# Fitting an antibody to a DUF4939 domain surface

The surface this antibody covers is a patch of helix and neighbouring loops on a DUF4939 domain-containing protein from Austropuccinia psidii MF-1. It mixes aromatic and aliphatic side chains with charged groups and exposed backbone. Every structure described here, and every gain, loss or lack of change in binding, is computed rather than measured.

Target sequence: MGQLAQAVSSRDNSRAPECKNPSMKAPDSFDGTQAHKLRGFIQSCQLIFYNNPETFFSDRKKVLYSTSFLTGRSEKWIEPYLSNISNEDLSYPLNNWKLFETQSFTLFVNPNEVRKAG

Starting antibody variable domains: VH: EVQLVESGGGLVQPGGSLRLSCAASGFTLNDDEIHWVRQAPGKGLEWVARIDLENGSTRYADSVKGRFTISADTSKNTAYLQMNSLRAEDTAVYYCSRGLLLVFGGLDVWGQGTLVTVSS VL: DIQMTQSPSSLSASVGDRVTITCRASQDFVGQVAWYQQKPGKAPKLLIYSNRRLQSGVPSRFSGSRSGTDFTLTISSLQPEDFATYYCQQGLEPPSTFGQGTKVEIK

Here is the predicted structure of the unmutated complex.
């Protein structure tokens, strides 16, 4: 028998702040061709997570949501991972926000080293 | 090979109860969402309930709240819908589905459906 | 709650026609839309997720798009097997909601 006050769920996400959820728009898509837009994309996603904590309680949901806005080159990066979406390993990029974020910056933020002669 | 199979439908009188089962094969029910969606004869799709298997949280449509309970037994790889206080308007084919992609609005695996008929 | 208003409720079309079906959300929301095809006596089949991504095995004549609160399913050249009922769905904000359906019939 738990003698602790296990009904401490009275603290809610909407603590008496006056803040309203903003009019919620989806992030602009990120196609992987403009490195300077990546930080803004990540920040837009993070704002949505902050304002919707019941939906985005896990890194997996955060990453899967963000992948839905990837197009072009960034979509080609994530497609192999989406084809194995059932992988539950916490080291798998779809299940780990920090890994997803780190890999995206590694892959798409290299303005002076882009090989245009490709 | 990934499948959901519903069972437990049938004929029941108003006020009665039924329990539907949704058996998964080809994947493990441990961090997906399982949804129940129903379709009355000649009508559109109506979402009924979901369970988030990662954290156990449940949500219900207003039309069934307080009467229906969604649950899962991961050791049996099966989800359930307990339906109490059934009404004629609950008559429908009941589908279970997997919400692996729900954050982008996708139920990617569907069962064949099981018919529930509520009539006197 | 997010209501999804689907239009038209039905349409008649010939093989080869371009068909467009629209779902409108009752307000802006941060989620994405999926599209389903359903034939009589069968379970729904996922066609499009994330507004525009084709589910595995779905022909490329199906496409989806979003403009604001309007979500569109397009069939570029209707085939005989495409006569069915189509539904949109939003799932991010509970309760998940479906559009009312669009029946696509042979003209």
């Amino acid at each position: 028998m738990g003698q602790l006050a296990q009904a401490v769920s009275s603290r809610d996400n909407s603590r008496a702040p006056e803040c309203k959820n903003p009019s919620m728009k989806a992030p602009d898509s990120f196609d992987g061709t403009q490195a300077h837009k990546l930080r803004g994309f990540i920040q837009s996603c993070q704002l949505i997570f902050y304002n919707n904590p019941e939906t985005f309680f896990s890194d997996r949901k955060k990453v899967l949501y963000s992948t839905s806005f990837l197009t072009g080159r960034s979509e080609k990066w994530i497609e192999p991972y989406l084809s194995n979406i059932s992988n539950e390993d916490l080291s798998y990029p779809l299940n780990n926000w920090k890994l997803f974020e780190t890999q995206s910056f590694t892959l798409f933020v290299n303005p002076n080293e882009v090989r245009k002669a490709g | 090979e990934v499948q959901l199979v519903e069972s437990g439908g049938g004929l029941v009188q108003p006020g009665g109860s039924l329990r539907l089962s949704c058996a998964a094969s080809g994947f493990t029910l441990n961090d997906d969402e399982i949804h129940w969606v129903r379709q009355a004869p000649g009508k559109g799709l109506e979402w009924v309930a979901r369970i988030d298997l990662e954290n156990g949280s449940t949500r219900y449509a207003d039309s069934v709240k307080g009467r229906f309970t969604i649950s899962a037994d991961t050791s049996k790889n099966t989800a359930y819908l307990q339906m109490n206080s059934l009404r004629a308007e609950d008559t429908a084919v009941y589908y279970c589905s997997r919400g692996l992609l729900l954050v982008f609005g996708g139920l990617d695996v569907w069962g064949q459906g099981t018919l529930v008929t509520v009539s006197s | 709650d997010i209501q999804m208003t689907q239009s038209p409720s039905s349409l008649s079309a010939s093989v080869g026609d371009r068909v467009t079906i629209t779902c409108r959300a009752s307000q802006d929301f941060v989620g994405q839309v999926a599209w389903y095809q359903q034939k009589p006596g069968k379970a729904p089949k996922l066609l499009i997720y994330s507004n525009r991504r084709l589910q595995s095995g779905v022909p490329s004549r199906f496409s989806g798009s979003r403009s604001g609160t309007d979500f569109t399913l397009t069939i570029s050249s209707l085939q005989p097997e495409d006569f069915a009922t189509y539904y949109c769905q939003q799932g991010l904000e509970p309760p998940s909601t479906f559009g009312q359906g669009t029946k696509v019939e042979i003209k």

Numbering is sequential along each chain. Antibody residues are labelled heavy or light, and all others belong to the target. At the start, CDR-H2 lies against target F57 and K61, CDR-H3 reaches L64, Y65 and I85, and the light chain meets M24, S68, F69 and E75. Each design is made from, and compared with, the best so far, called the incumbent.

## Design 1: heavy D31→T, light R53→S

With heavy D31→T and light R53→S, predicted binding is reduced. Heavy D31 sits near the like-charged E88, while light R53, in CDR-L2, hydrogen-bonds to the backbone of T67 and L70 and forms a salt bridge with E75. Losing the arginine may outweigh any relief of repulsion, but the variant cannot be placed reliably on the target.

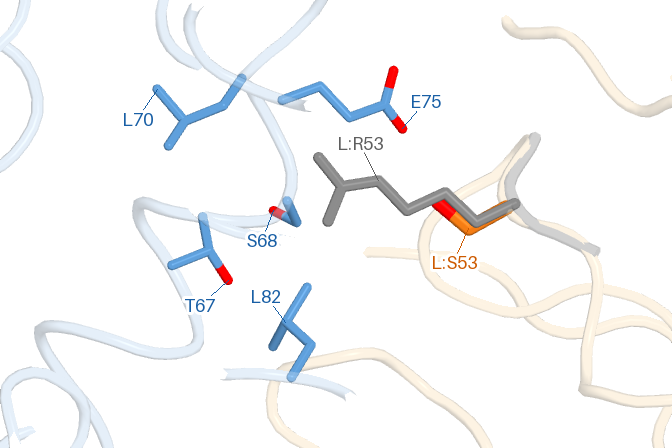
Light R53→S laid onto the incumbent's pose near target T67, L70 and E75, with the old side chain gray, the new one orange and target residues blue. Dashes in these pictures mark polar contacts in a single prediction; only those that persist from model to model count as bonds in the text.

## Design 2: light V30→S, light E93→G

Light V30→S and light E93→G leave predicted binding essentially unchanged. In CDR-L1, the valine rests against M24 and I48, and its backbone hydrogen-bonds to Y65. Serine keeps the I48 and Y65 contacts and trades packing against M24 for a hydrogen bond between backbones. Light position 93 has no persistent partner before or after. The starting design remains the incumbent.

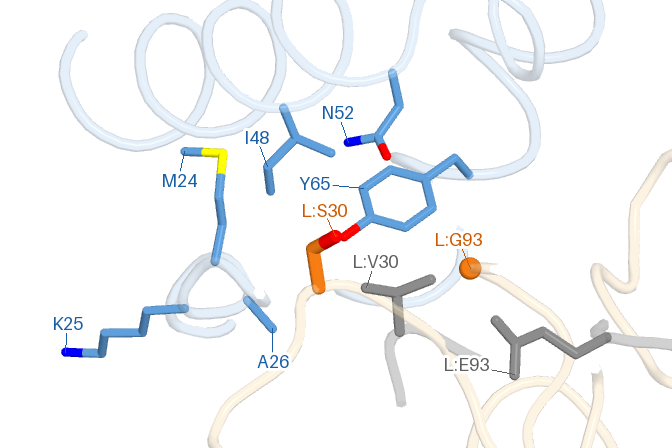
Light V30→S and light E93→G, with target M24, I48 and Y65.

## Design 3: heavy N30→G

The predicted effect of heavy N30→G is neutral. This CDR-H1 asparagine only grazes E88, and glycine makes no lasting contact, so the side chain appears to contribute little. The substitution is not kept.

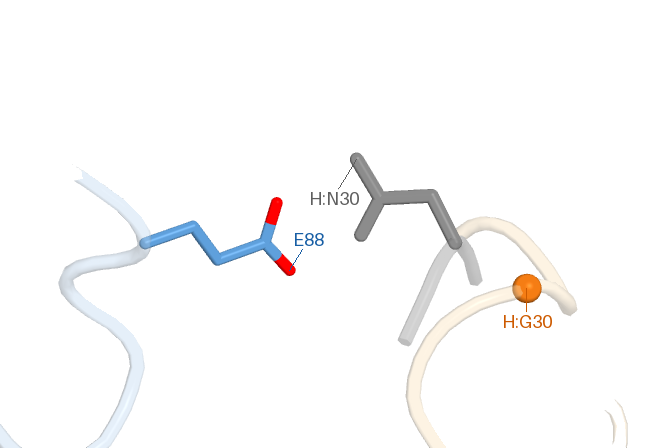
Heavy N30→G near target E88.

## Design 4: light R53→M

Light R53→M is predicted to bind far more weakly, and no dependable pose emerges. Methionine is long and flexible like arginine, but its side chain can neither donate hydrogen bonds to the T67 and L70 backbone nor pair with E75. As the only substitution here, it suggests that this site needs arginine's polar, charged tip.

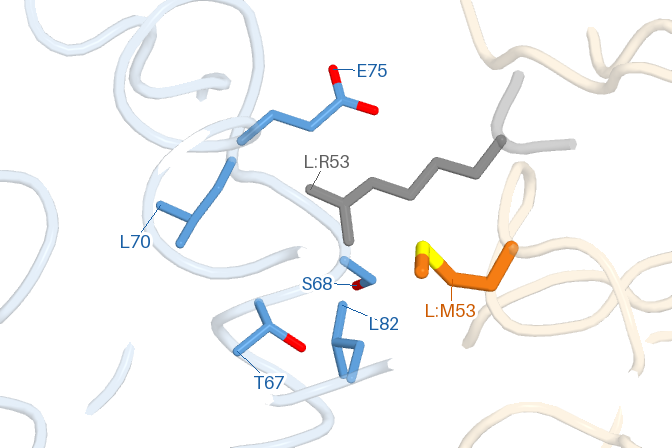
Light R53→M among target T67, S68, L70 and E75.

## Design 5: light V30→S

On its own, light V30→S improves predicted binding. Serine retains valine's contacts with M24, I48 and Y65 and adds a backbone-to-backbone hydrogen bond with M24, perhaps because a smaller side chain lets the main chains approach. Elsewhere, heavy S57 gains a hydrogen bond to target E54.

This design becomes the incumbent. The comparison with design 2 implies that light E93→G cancels the benefit, although the contacts there do not show why.

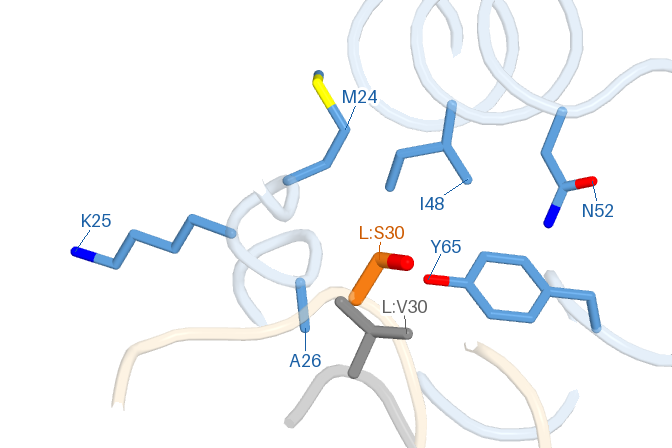
Light V30→S beside target M24, I48 and Y65.

## Design 6: heavy R50→H

After heavy R50→H, predicted binding is about the same. In the incumbent this CDR-H2 arginine forms a salt bridge with target E54. Histidine finds no regular partner, and the heavy S57 hydrogen bond to E54 also disappears. These contacts seem dispensable, possibly because water competes well for such polar groups. The incumbent stands.

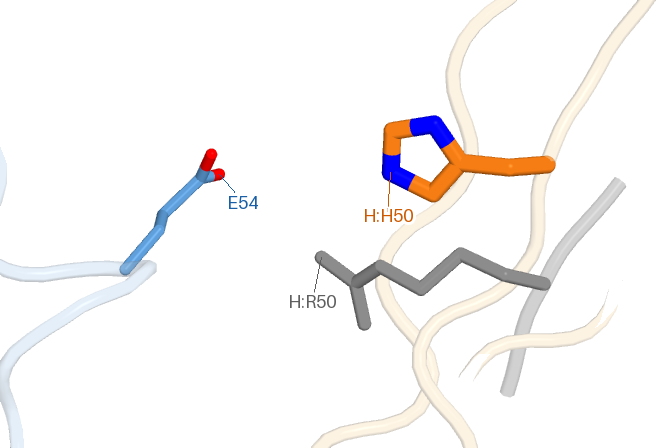
Heavy R50→H near target E54.

## Design 7: heavy R50→Y, light L92→Y

Combining heavy R50→Y with light L92→Y has a negative predicted effect. The heavy tyrosine gives up the E54 salt bridge. In CDR-L3, light L92 lies against T55, F56 and Y65, and tyrosine loses the T55 contact. The antibody shifts, and light S30 stops packing against M24 and I48. Since design 6 tolerates losing the salt bridge, bulk at light position 92 is the likelier cause, though it is not isolated.

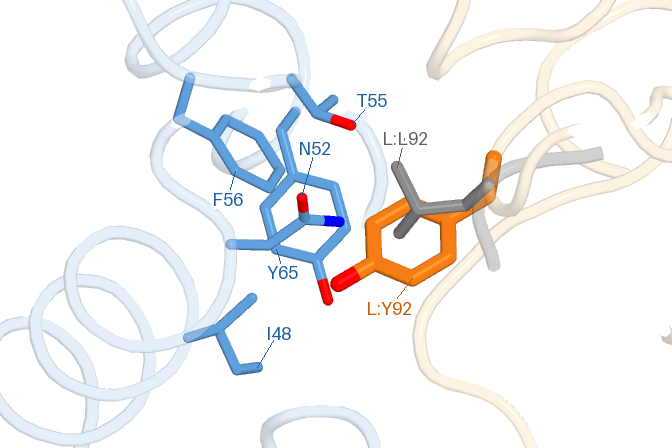
Light L92→Y with target T55, F56 and Y65.

## Design 8: light S30→T, light L92→F

The design carrying light S30→T and light L92→F is predicted to bind more weakly. Threonine, branched like valine, extends its packing to K25 and A26 but lacks the backbone hydrogen bond with M24. Phenylalanine exchanges Y65 for N52, the pose moves, and light Q32 leaves F69. Either larger side chain could be disturbing a close fit.

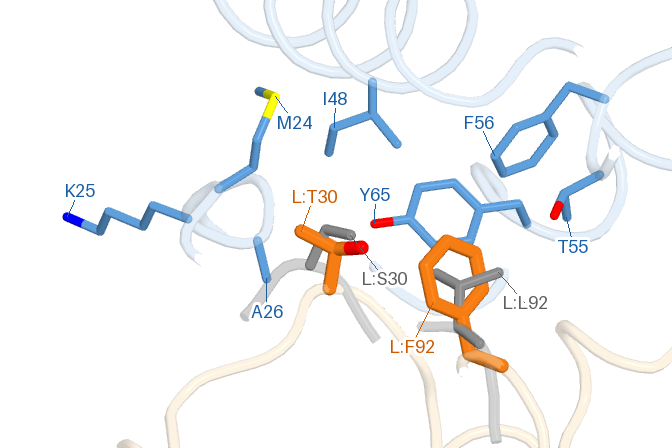
Light S30→T and light L92→F, with target M24, A26, F56 and Y65.

## Design 9: heavy L102→V, light Q32→L

Heavy L102→V together with light Q32→L has a positive predicted effect. Light Q32, in CDR-L1, hydrogen-bonds to S68 and touches F69; leucine gives up that bond and nestles against Y65, S68 and F69. In CDR-H3, heavy position 102 goes from no stable contact to brushing T55 and K61. Heavy F104 gains contact with I85, while light R53 loses its salt bridge to E75.

A nonpolar side chain against aromatic rings is a plausible source of the gain, but the substitutions are not tested separately. Both pass into the new incumbent.

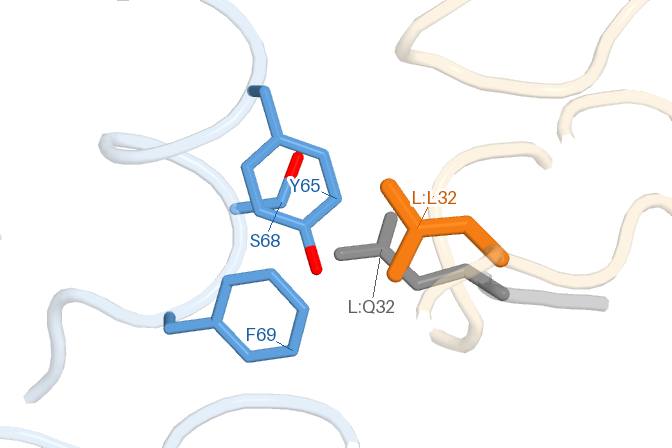
Light Q32→L with target Y65, S68 and F69.

## Design 10: light F29→L, light S30→N

Light F29→L and light S30→N reduce predicted binding. In the incumbent, these positions pair their backbones with those of A26 and M24, respectively. Leucine only skims that target loop, and asparagine keeps contact with Y65 alone. The antibody moves, and light E93 loses a hydrogen bond it has formed with S23. The side chains may matter here by holding the CDR-L1 backbone in register.

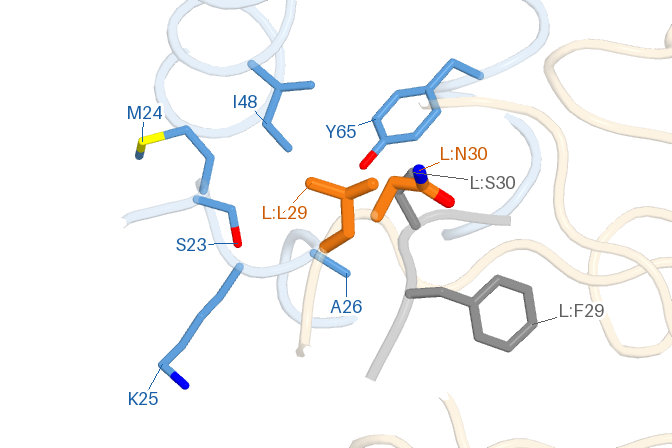
Light F29→L and light S30→N near target M24, A26 and Y65.

## Design 11: light R53→L, light E93→L

For light R53→L with light E93→L, the predicted effect is strongly negative. Leucine side chains cannot replace the arginine's hydrogen bond to the T67 backbone or the glutamate's to S23. Only a glancing contact between light L53 and target L82 remains, and in the altered pose heavy V103 leaves L64 and Y65. The result agrees with design 4, although both substitutions may contribute.

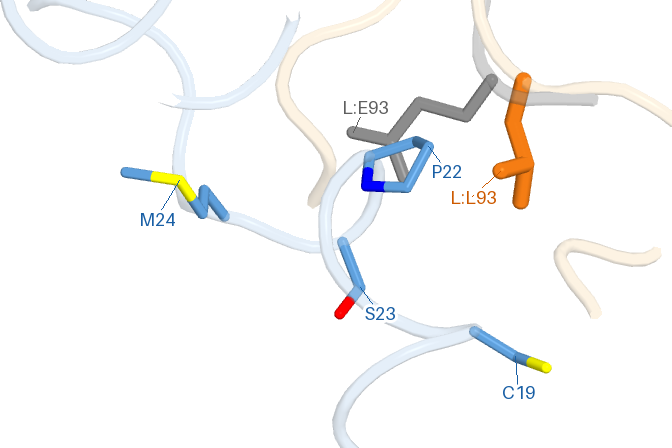
Light E93→L near target P22, S23 and M24.

## Design 12: heavy F104→P

With heavy F104→P, the antibody is predicted to bind more weakly. The CDR-H3 phenylalanine covers the hydrophobic L64 and I85, whereas proline touches T55. Heavy V102 reaches L64 and light R53 regains E75, but light S50 loses its hydrogen bond to S68. The penalty probably reflects the missing aromatic ring, proline's constraint on the loop, or both.

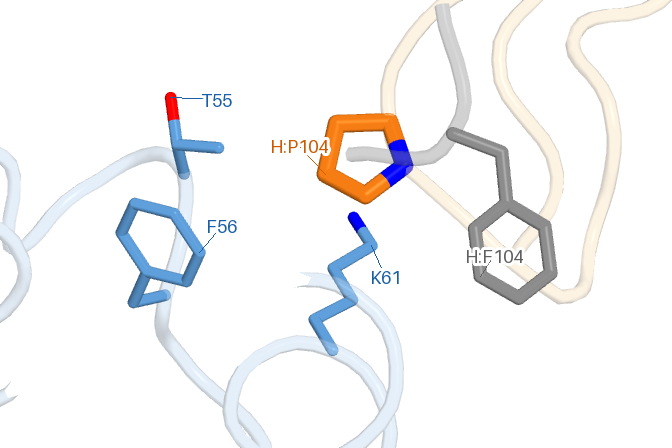
Heavy F104→P, with the old binder laid onto the new pose, near target T55, F56 and K61.

## Design 13: light F29→I, light R53→S

Light F29→I plus light R53→S sharply reduces predicted binding. The incumbent uses these positions to hydrogen-bond to the backbone of A26 and T67. The variant has no trustworthy pose, so its contacts are unknown. Serine is probably too short to stand in for arginine, and branched isoleucine may also distort CDR-L1.

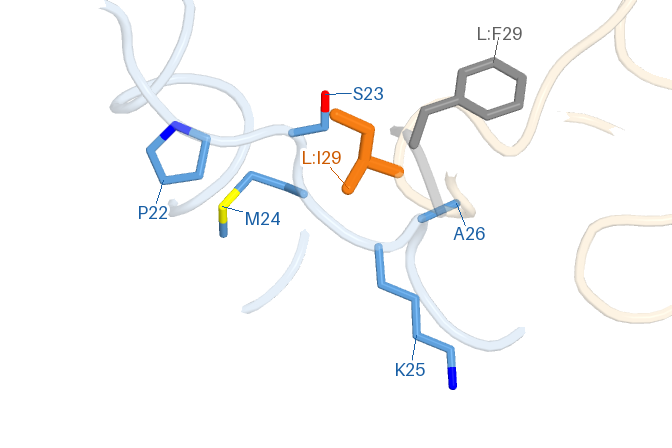
Light F29→I laid onto the incumbent's pose beside target M24, K25 and A26.

## Design 14: heavy V103→S, light R52→L

When heavy V103→S accompanies light R52→L, predicted binding is reduced. Heavy V103 sits among F56, K61, L64 and Y65, while light R52 hydrogen-bonds to the L70 backbone and pairs with E75. Neither replacement holds a contact, and CDR-H2 loses polar links to target E54. Both look chemically mismatched: serine is polar where the surface is largely hydrophobic, and leucine offers nothing to a carboxylate. Their separate costs are unknown.

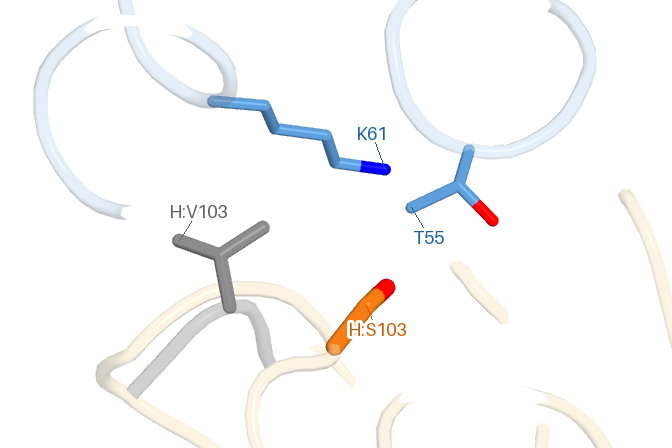
Heavy V103→S, with the old binder laid onto the new pose, near target T55 and K61.

## Design 15: heavy S57→T, heavy R59→K, heavy L101→E

The combination of heavy S57→T, heavy R59→K and heavy L101→E is predicted to bind more tightly. The CDR-H2 substitutions surrender a hydrogen bond and a salt bridge to target E54, with lysine only faintly touching D12 and E54. In CDR-H3, leucine against R60 and L64 gives way to glutamate against K61. As the pose adjusts, heavy V102 meets L64 and heavy F104 meets K61 and Y65, while heavy D52 loses its salt bridge to K61 and heavy D31 moves away from E88.

An acid may suit this basic stretch of helix, although heavy E101 forms no salt bridge in this model and the contacts single out no cause. The design becomes the incumbent.

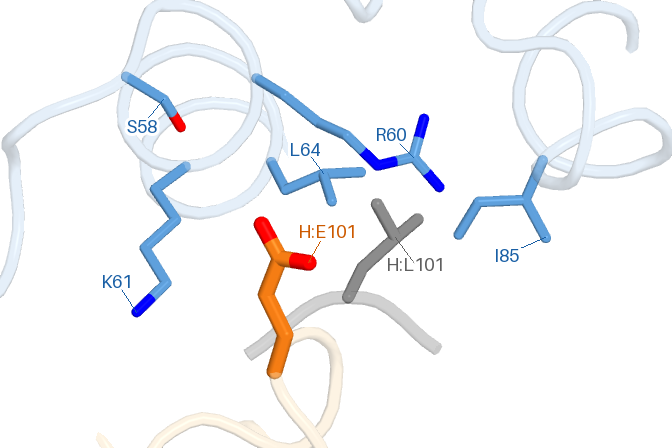
Heavy L101→E with target R60, K61 and L64.

## Design 16: heavy K59→R, heavy D108→G

Heavy K59→R and heavy D108→G improve predicted binding. Where lysine makes only marginal contact, the restored arginine forms salt bridges with target E18 and E54, a role that suits its broad guanidinium group. The antibody resettles: heavy E101 now forms a salt bridge with K61, and heavy V103 gains F56 and K61 as its neighbours give up their recent contacts. Heavy position 108 stays out of regular contact, though glycine could influence the shape of CDR-H3. Both substitutions are kept.

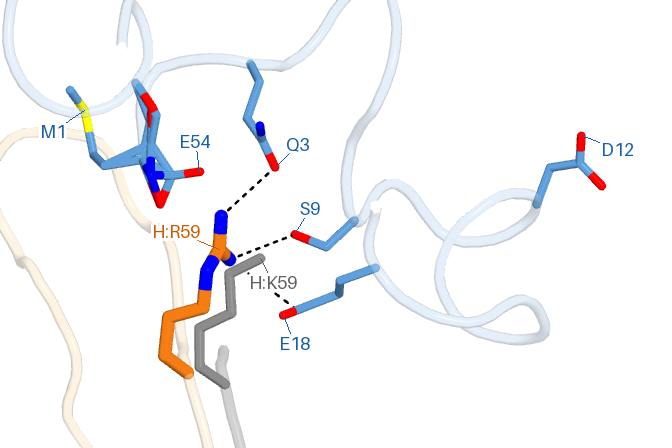
Heavy K59→R with target D12, E18 and E54.

## Design 17: light S30→V, light S50→Q

With light S30→V and light S50→Q, predicted binding is greatly reduced. Valine keeps serine's backbone bond to Y65 and adds packing against M24 and I48. In CDR-L2, glutamine touches S68 but lacks serine's hydrogen bond to it. The pose changes, separating heavy E101 and heavy V103 from L64, breaking the former's salt bridge to K61, and returning heavy D31 toward E88. The larger side chains may displace the whole interface; design 5 supports some role for the valine.

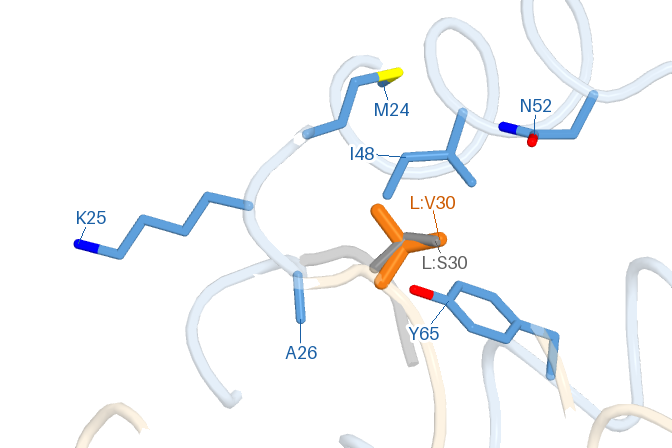
Light S30→V beside target M24, I48 and Y65.

## The resulting antibody

Design 16 is the best overall and is predicted to bind far more tightly than the starting antibody, with a confidently modelled interface. It carries light V30→S, light Q32→L, heavy S57→T, heavy L101→E, heavy L102→V and heavy D108→G.

Final sequence: VH: EVQLVESGGGLVQPGGSLRLSCAASGFTLNDDEIHWVRQAPGKGLEWVARIDLENGTTRYADSVKGRFTISADTSKNTAYLQMNSLRAEDTAVYYCSRGLEVVFGGLGVWGQGTLVTVSS VL: DIQMTQSPSSLSASVGDRVTITCRASQDFSGLVAWYQQKPGKAPKLLIYSNRRLQSGVPSRFSGSRSGTDFTLTISSLQPEDFATYYCQQGLEPPSTFGQGTKVEIK

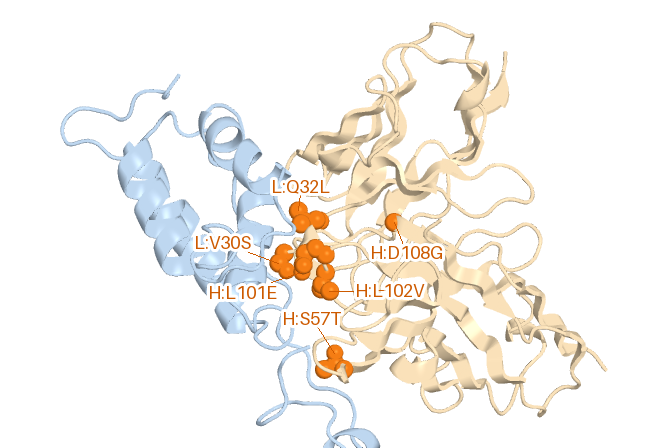
The final complex, with the target pale blue, the antibody pale orange and side chains that differ from the start as orange spheres.

## What this target wants from a binder

The predictions favor nonpolar side chains over target F56, L64, Y65, F69 and I85: valine at heavy 103, phenylalanine at heavy 104, and leucine at light 32 and light 92. Along the target loop from S23 to A26, they favor backbone pairing, with phenylalanine at light 29 and a small serine at light 30, accompanied by light E93 hydrogen-bonding to S23.

Among polar contacts, the clearest predicted preference is for arginine at light 53, which reaches the T67 backbone; every design replacing it fares worse. The favored arrangement also places light S50 at S68, light R52 at E75, heavy E101 at K61, and heavy R59 between target E18 and E54, though the evidence for these comes from combined substitutions.

The predictions argue most directly against removing light R53 or putting proline at heavy 104. With less certainty, they also discourage side chains larger than serine at light 30 or light 50, aliphatic replacements at light 29, aromatic rings at light 92 and serine at heavy 103.